A patch of protein surface made largely of loops and rich in aspartate and glutamate is an awkward thing to bind. Its charged groups are comfortable in water, so a binder that covers them must replace their hydrogen bonds while also fitting the prolines, aromatic rings and arginines scattered among them. That was the problem posed to a nanobody (VHH) by a site on an EVE domain-containing protein from Gammaproteobacteria.

The target sequence: MAVWLLKTEPGEFSIDDLAERGSDGEPWNGIRNYQARNFLREMQVGDLVLIYHSACATPGIVGLAEVIRDAYPDPDALNPESRYFDPKSHADNIRWSLIDVRFLQKYSAPLSLKAIKAEPSLGEMKLVNSSRLSVSPVTEAEYQTLCSLLHVDAMGNALD

The starting nanobody: QVQLQESGGGLVQAGSSLRLACAATGSIGILDYMGWYRQAPGKQRGMVAIILSTGITYYADSVKGRFTISRDNAKNTVYLQMNSLKPEDTATYYCHAIDFGGGVPRKDRSYYWGQGTQVTVSS

The predicted pose of the binder on its target:
């Protein structure tokens, strides 16, 4: 079971919007960075996903989701009316991928980017040193530290 | 405003076939993501089969080889051919569609559900 991080702007799609989708989940499409796309293609059903709110007053990790469908071709790549249209994609070779995620938990005490940057053991996180990357892996050691700072277990349940 | 109408459900014996249809009305665009979900009493709703506007399909493991999803984009209609039905296939089957809106996930993204059609498979 691997751990990943997805960035989203809460004004566009928040952890609460994801929670409203419930068990049906959400197709997470519109990724057009090659490194991020390659990370999507490494994801497996059951992998954990940290939801990060960007471009807001207090950027930070706000919740946990899980992958419920492995990477598949992004249909917007073939749609000329889409902002995410890709003229180099064709029906037999769609260059961009998406996954589906499902809400697991909203953290009662979100972990701010400021607090993450203040933690020395998280200094190598892609979130910290590759800030333009909207999809990134989280190591097991990083996840253990994040869970400790969030005061949750590995499945996002609050610790007593 | 898109409306989804399912048809083709019913009561059948194990080993039988059924064909579900879901017609989408009220929209002028091709729906990026259409499919069938099902819910048995006391269980969470789960994906059965998905078909993208591109024709690419995905199936739940429990139905692979038995169910076939197809779509007619000109009619905005999706079909589910269900063969070799088993009692564990008994559920309310819901048509689902998502209009990606030409972008990333957004709070105003359009999600559509049908009212559901009952499929009951007796042993």
């Amino acid at each position: 079971m691997a751990v990943w991080l997805l960035k989203t702007e809460p004004g566009e799609f928040s952890i609460d919007d994801l929670a409203e989708r419930g068990s049906d989940g959400e197709p997470w499409n519109g990724i057009r960075n090659y490194q991020a796309r390659n990370f999507l293609r490494e994801m497996q059903v059951g992998d954990l996903v940290l939801i990060y709110h960007s471009a807001c007053a207090t950027p930070g990790i706000v919740g946990l989701a899980e992958v419920i469908r492995d990477a598949y071709p992004d249909p917007d790549a073939l749609n000329p009316e889409s902002r995410y249209f890709d003229p180099k994609s064709h029906a037999d070779n769609i260059r961009w991928s998406l996954i589906d995620v499902r809400f697991l938990q909203k953290y009662s005490a979100p972990l701010s980017l400021k607090a993450i940057k203040a933690e020395p053991s998280l200094g190598e996180m892609k979130l910290v040193n590759s800030s333009r990357l909207s999809v990134s892996p989280v190591t097991e050691a990083e996840y253990q530290t994040l869970c400790s700072l969030l005061h949750v277990d590995a499945m996002g349940n609050a610790l007593d | 405003q898109v409306q989804l109408q399912e048809s083709g459900g019913g009561l059948v014996q194990a080993g039988s076939s059924l064909r579900l249809a879901c017609a989408a009305t009220g929209s002028i665009g091709i729906l990026d993501y259409m499919g069938w979900y099902r819910q048995a009493p006391g269980k969470q709703r789960g994906m059965v089969a998905i078909i993208l506007s591109t024709g690419i399909t995905y199936y739940a493991d429990s139905v692979k080889g038995r169910f076939t999803i197809s779509r007619d984009n000109a009619k905005n209609t999706v079909y589910l051919q269900m063969n070799s039905l088993k009692p564990e296939d008994t559920a309310t089957y819901y048509c689902h569609a998502i209009d990606f809106g030409g972008g990333v996930p957004r709070k105003d993204r359009s999600y559509y559900w049908g009212q559901g059609t009952q499929v009951t498979v007796s042993s």

Every structure and binding outcome here was computed, and none was measured. Residues are numbered sequentially along each chain, not by an antibody scheme. Each mutant was made from, and compared with, the best design so far, called the working design. At the start, all three of the nanobody's binding loops (CDR1, CDR2 and CDR3) met the target, as did part of its framework.

Carrying I to W at position 50 and K to N at position 107, the binder was predicted to bind far worse than the starting design. In CDR2, I50 had rested against the target's R69, and in CDR3, K107 had shared a backbone hydrogen bond with the target's E12. No reliable complex emerged, so crowding by the bulky tryptophan is only a possible explanation.

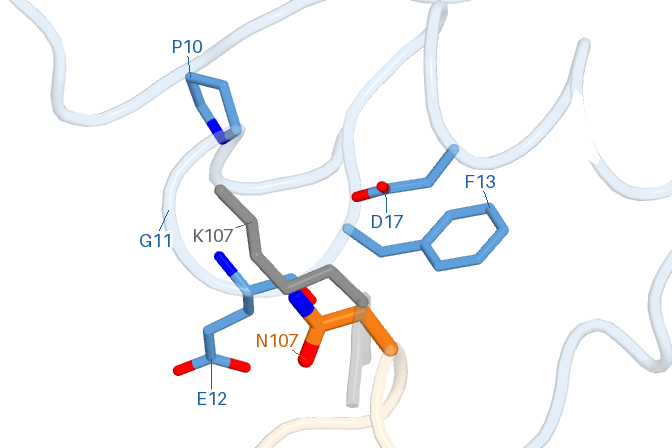
K to N at position 107 beside target G11, E12 and F13, with the old side chain gray, the new one orange and target residues blue. In every panel, a dashed line is a polar contact in that particular model; the text counts only contacts that most of the models share.

The mutant with P to Y at position 105 and Y to E at position 111 was modelled as binding much less tightly than the working design. P105 had lain against the target's F13, E26 and W28, while Y111 had touched target R21 and hydrogen-bonded to E26. The mutant's placement was uncertain, but losing a rigid proline and bringing a negative charge toward E26 could both have hurt.

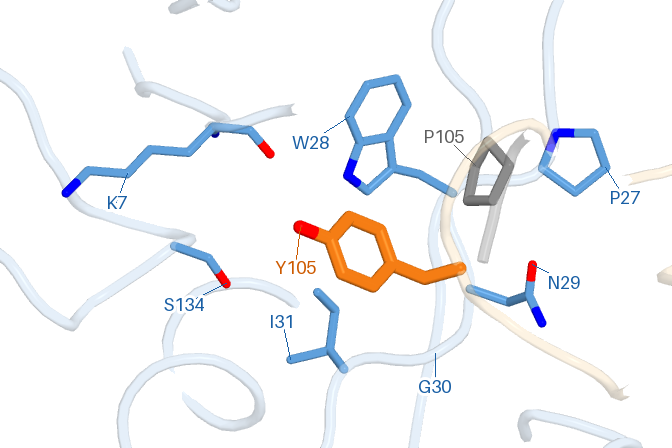
P to Y at position 105, laid onto the earlier design's pose, with target P27, W28 and N29.

The mutant pairing F to Y at position 100 with P to N at position 105 was one to drop, with weaker predicted binding. F100 had nestled among the target's P27, N29, P75 and L98, whereas tyrosine met only N29 and D76, suggesting that its hydroxyl suited this partly nonpolar spot poorly. N105 traded the proline's contacts for target E12, and the backbone at binder G102 and G103 lost hydrogen bonds to target S82 and N29.

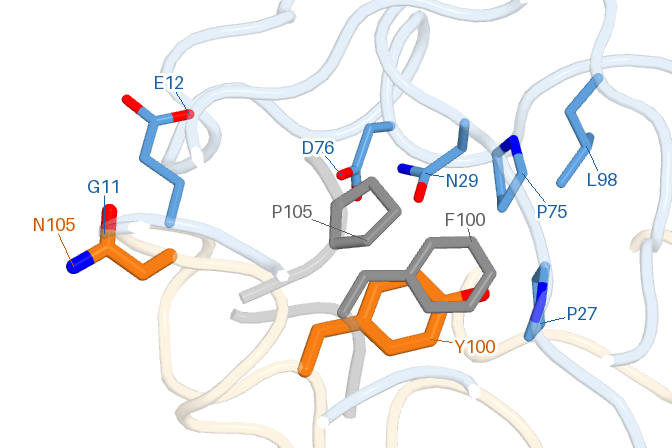
F to Y at position 100 and P to N at position 105, with target E12, P27, N29, P75, D76 and L98.

For I to K at position 50 and S to E at position 53, the prediction was greatly weakened binding. Lysine put a positive charge where isoleucine had leaned on the target's R69, which may have caused repulsion. S53 had only grazed target P75. Without a dependable structure, the two effects could not be separated.

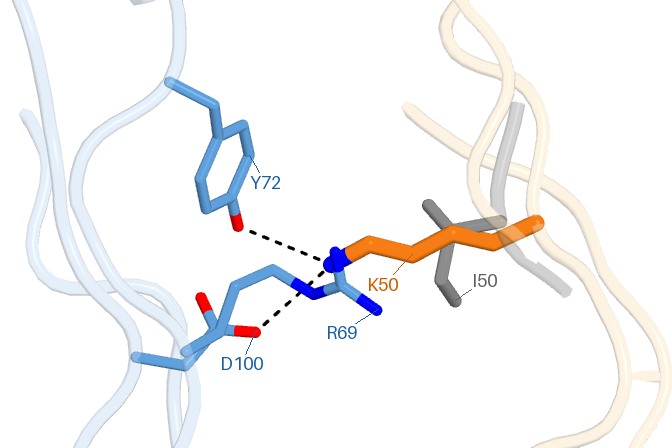
I to K at position 50, with target R69, Y72 and D100.

The predicted effect of Y to F at position 58 and R to H at position 106 was favorable, and both edits entered the working design. F58 kept the tyrosine's contact with target Y72 and added R69, perhaps because the ring settled more easily without a hydroxyl. H106 lay against target E12, which the arginine had only brushed. Nearby, binder K107 gained a hydrogen bond to the backbone of target G11, while binder G103 lost one to target D76. Either edit could have supplied the gain.

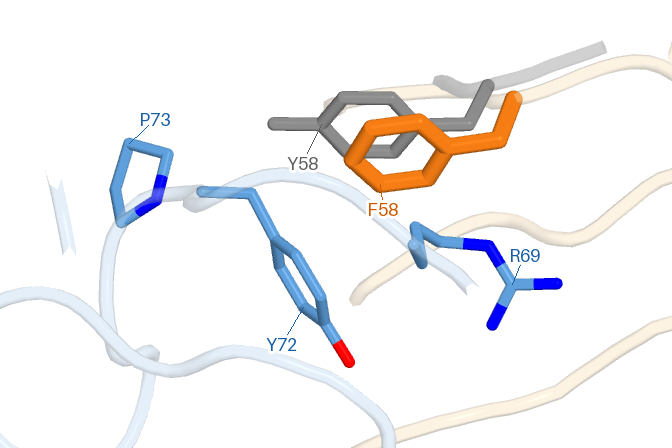
Y to F at position 58, with target R69, Y72 and P73.

With P to A at position 105 and Y to F at position 111, the binder was predicted to be severely impaired and could not be placed with confidence. Phenylalanine lacks the hydroxyl that probably made Y111's hydrogen bond to target E26, and alanine offers less surface than proline to target F13 and W28. Removing a hydroxyl may be costly when it has a partner.

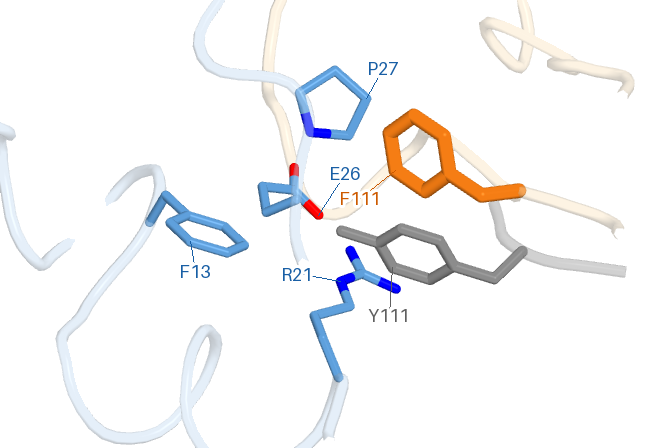
Y to F at position 111, with target F13, R21, E26 and P27.

The mutant with I to V at position 50 and S to K at position 53 bound far less tightly in the model. The old residues had made only glancing contact with target R69 and P75, respectively, and neither replacement touched the target consistently. Such small contact changes do not explain so large a loss.

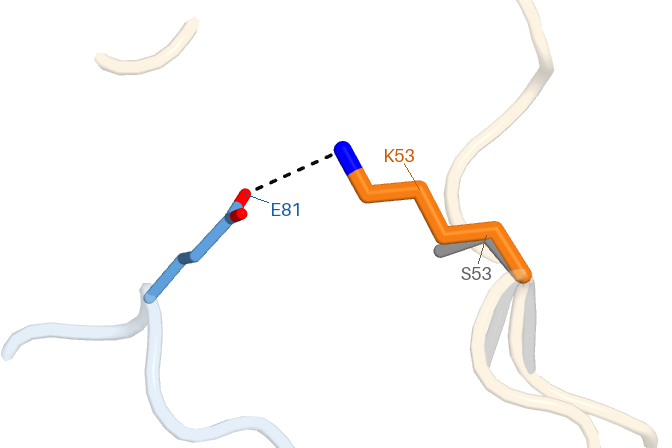
S to K at position 53, with the old binder laid onto the new pose and target E81 shown.

The mutant combining F to R at position 100 and K to G at position 107 was discarded, its predicted binding far worse. It gave no trustworthy complex. A charged arginine was probably a poor substitute for a ring among the target's P27, P75 and L98, and glycine may have loosened the backbone that bonded to target E12.

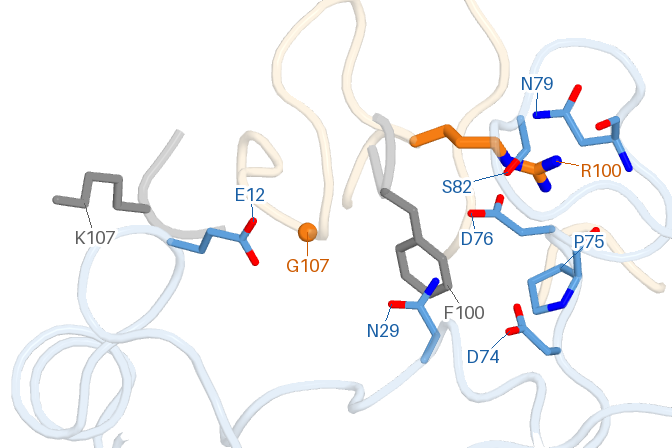
F to R at position 100 and K to G at position 107, laid onto the earlier design's pose, with target E12, N29, P75 and D76.

For Y to K at position 33 and R to N at position 109, the computed verdict was much weaker binding. In CDR1, Y33 had covered the target's P27 and hydrogen-bonded to its R69 and D100. In CDR3, R109 had formed a salt bridge with target E26 and hydrogen bonds to N29 and the P27 backbone. The new arrangement was unresolved, but a short, neutral asparagine could hardly have reproduced that network.

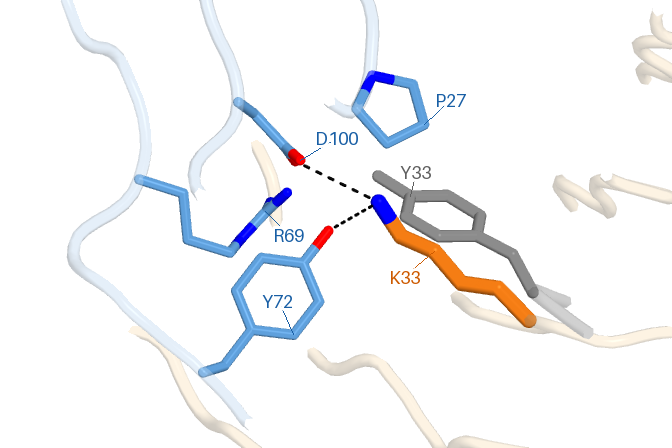
Y to K at position 33, with target P27, R69, Y72 and D100.

The effect of L to I at position 52 and K to G at position 107 on modelled binding was strongly detrimental, leaving no credible pose. L52 had touched target Y72, and K107 had held target G11 and E12. Glycine at 107 had now featured in two large losses, which casts suspicion on it, although isoleucine's different branching may also have mattered.

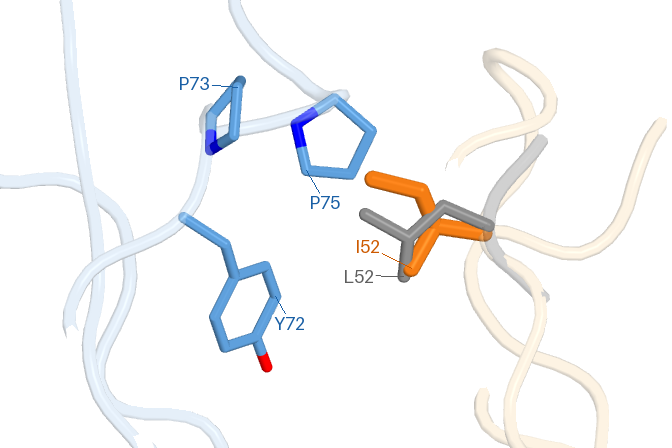
L to I at position 52, laid onto the earlier design's pose, with target Y72, P73 and P75.

Carrying H to R at position 106 and D to E at position 108, the binder improved in predicted binding and became the working design. The first edit restored the starting residue, but in a new role. R106 now lay against the target's F13, E26 and W28, hydrogen-bonded to N29 and the P27 backbone, and paired its own backbone with that of E12. Arginine suits such a spot, having a long stem for packing and a tip rich in hydrogen-bond donors.

The surrounding loop rearranged too: binder P105 met target E12, and binder V104 left target G30 and Y84 for a backbone hydrogen bond to R83. Neither residue at 108 held a lasting target contact. Since the original R106 had hardly reached the target, E108 may have helped indirectly by reshaping the loop, though it was never tested alone.

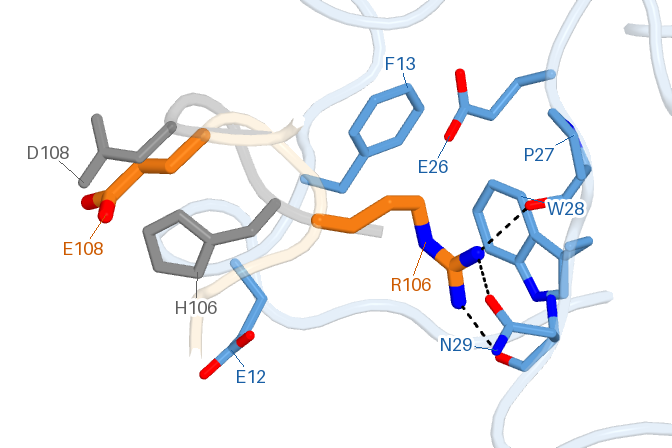
H to R at position 106 and D to E at position 108, with target E12, F13, E26, P27, W28 and N29.

The mutant with I to V at position 98 and V to K at position 104 was expected to bind much less tightly than the new working design. The shorter V98 lost its hold on target P27, while K104 kept the backbone bond to target R83. The binder also shifted, taking its Y33 away from target P27 and R69. Thinner packing on P27 may have helped unseat it.

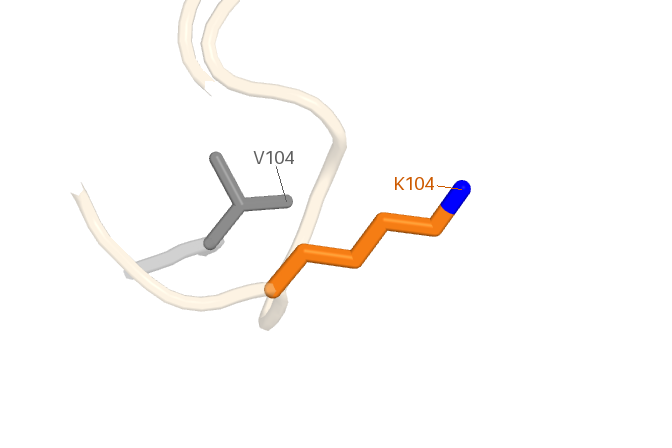
V to K at position 104, with no target residue close enough to be drawn.

The mutant joining I to L at position 50 and V to G at position 104 brought no clear gain or loss in predicted binding and was not kept. Leucine sat more fully against target R69. G104 lost the backbone bond to target R83, but the neighboring binder residue G103 picked one up, which may have compensated.

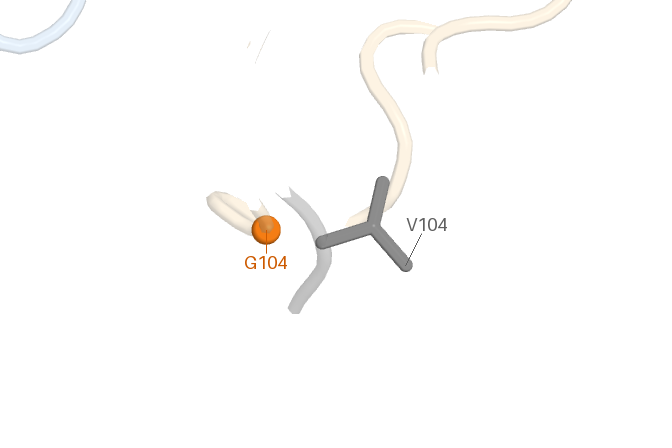
V to G at position 104, with no target residue near enough to appear.

For F to M at position 58 and R to T at position 106, the model's call was weakened binding. Methionine preserved the contacts with target R69 and Y72, but threonine merely skimmed target E12 and F13, giving up the arginine's network. Binder P105 moved back onto target F13 and E26. The contacts point to position 106 as the likelier cause.

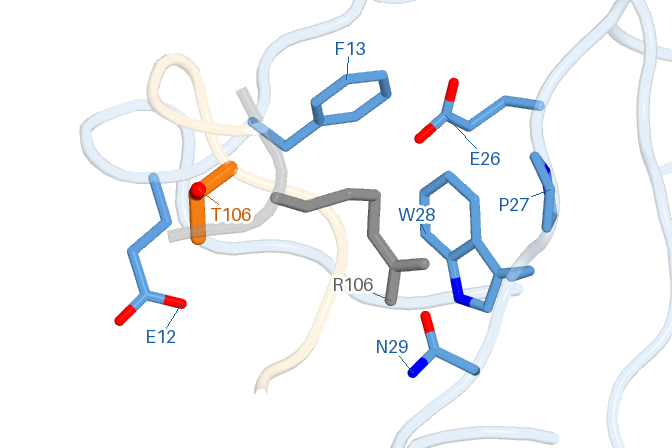
R to T at position 106, with target E12, F13, E26, P27, W28 and N29.

The computed effect of F to S at position 100 and K to M at position 107 was highly detrimental, and no convincing complex formed. Serine was presumably too small to fill the ring's place among target P27, P75 and L98. Methionine removed a positive charge from a side chain that by then lay along the target's acidic E12 and D17.

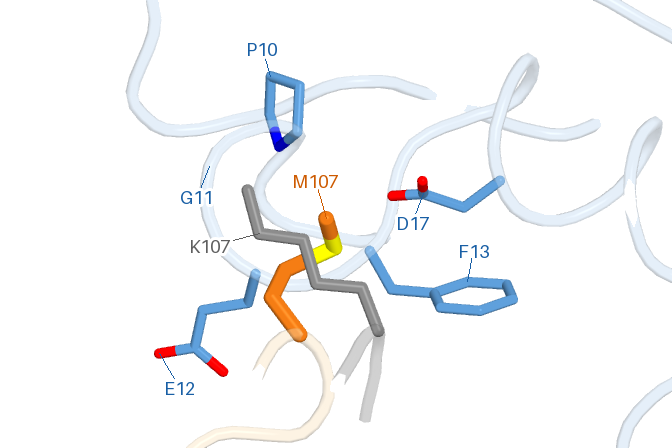
K to M at position 107, with target G11, E12, F13 and D17.

Bearing F to T at position 100 and P to Q at position 105, the binder was greatly impaired in predicted binding. It adopted a different pose, in which T100 had no stable target contact and Q105 only brushed target G11 and E12. This fits the idea that the ring and the proline helped seat CDR3, without showing which mattered more.

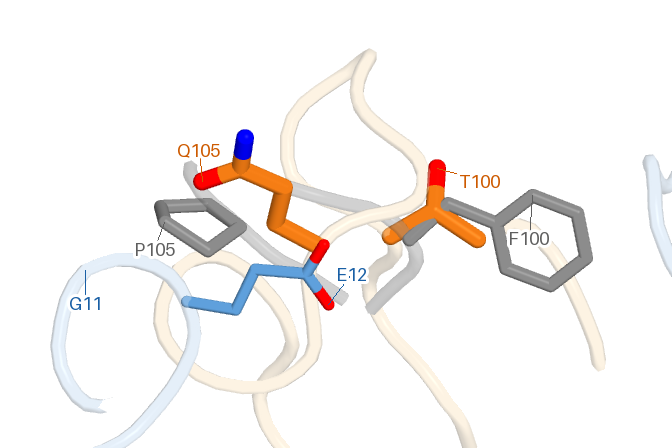
F to T at position 100 and P to Q at position 105, with the old binder laid onto the new pose and target G11 and E12 shown.

The mutant with Y to F at position 33 and L to V at position 52 was predicted to bind more tightly than the working design, and both edits were kept. F33 stayed on target P27 without the tyrosine's hydrogen bonds to R69 and D100, suggesting that those bonds were dispensable. V52 reached target P75 as well as Y72. Elsewhere, the binder's framework residue Y37 gained contact with target D24, and its K107 lost the hydrogen bond to target G11. Neither edit can be credited alone.

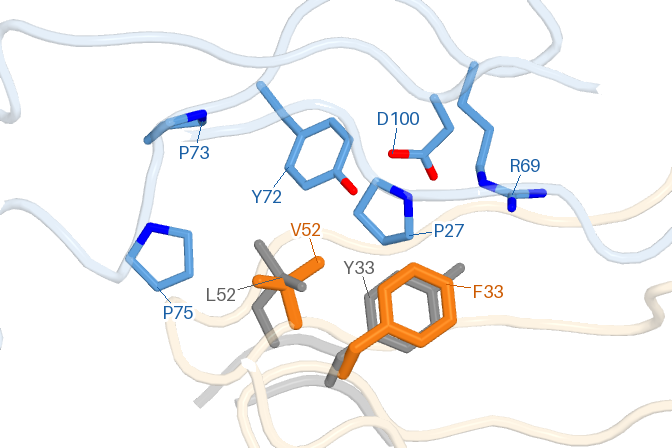
Y to F at position 33 and L to V at position 52, with target P27, R69, Y72, P75 and D100.

That mutant was the best design overall, with a confidently modelled interface and far better predicted binding than the start. Its net edits were Y to F at position 33, L to V at position 52, Y to F at position 58 and D to E at position 108.

The final sequence: QVQLQESGGGLVQAGSSLRLACAATGSIGILDFMGWYRQAPGKQRGMVAIIVSTGITFYADSVKGRFTISRDNAKNTVYLQMNSLKPEDTATYYCHAIDFGGGVPRKERSYYWGQGTQVTVSS

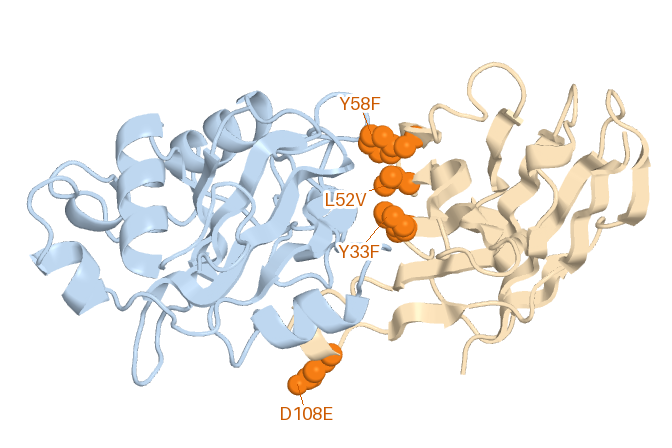
The whole final complex, with the target pale blue, the binder pale orange and side chains that differ from the start as orange spheres.

Because the edits came in pairs, the lessons for single positions are inferences. In CDR3, the predictions favored phenylalanine at 100 against the target's P27, P75 and L98, isoleucine at 98 beside P27, and proline at 105. Toward the target's acidic E12, D17 and E26, they favored long, positive side chains at binder positions 106, 107 and 109, together with a tyrosine at 111 able to hydrogen-bond to E26. Glutamate at 108 may have supported that loop indirectly.

Around the target's P27, R69, Y72 and P75, the predictions favored nonpolar packing: phenylalanine at binder positions 33 and 58, valine at 52, and isoleucine or leucine at 50. They argued against small or polar replacements at 100, giving up the proline at 105, removing the positive charges of CDR3, and adding bulk at 50 or charge at 33, 50 or 53.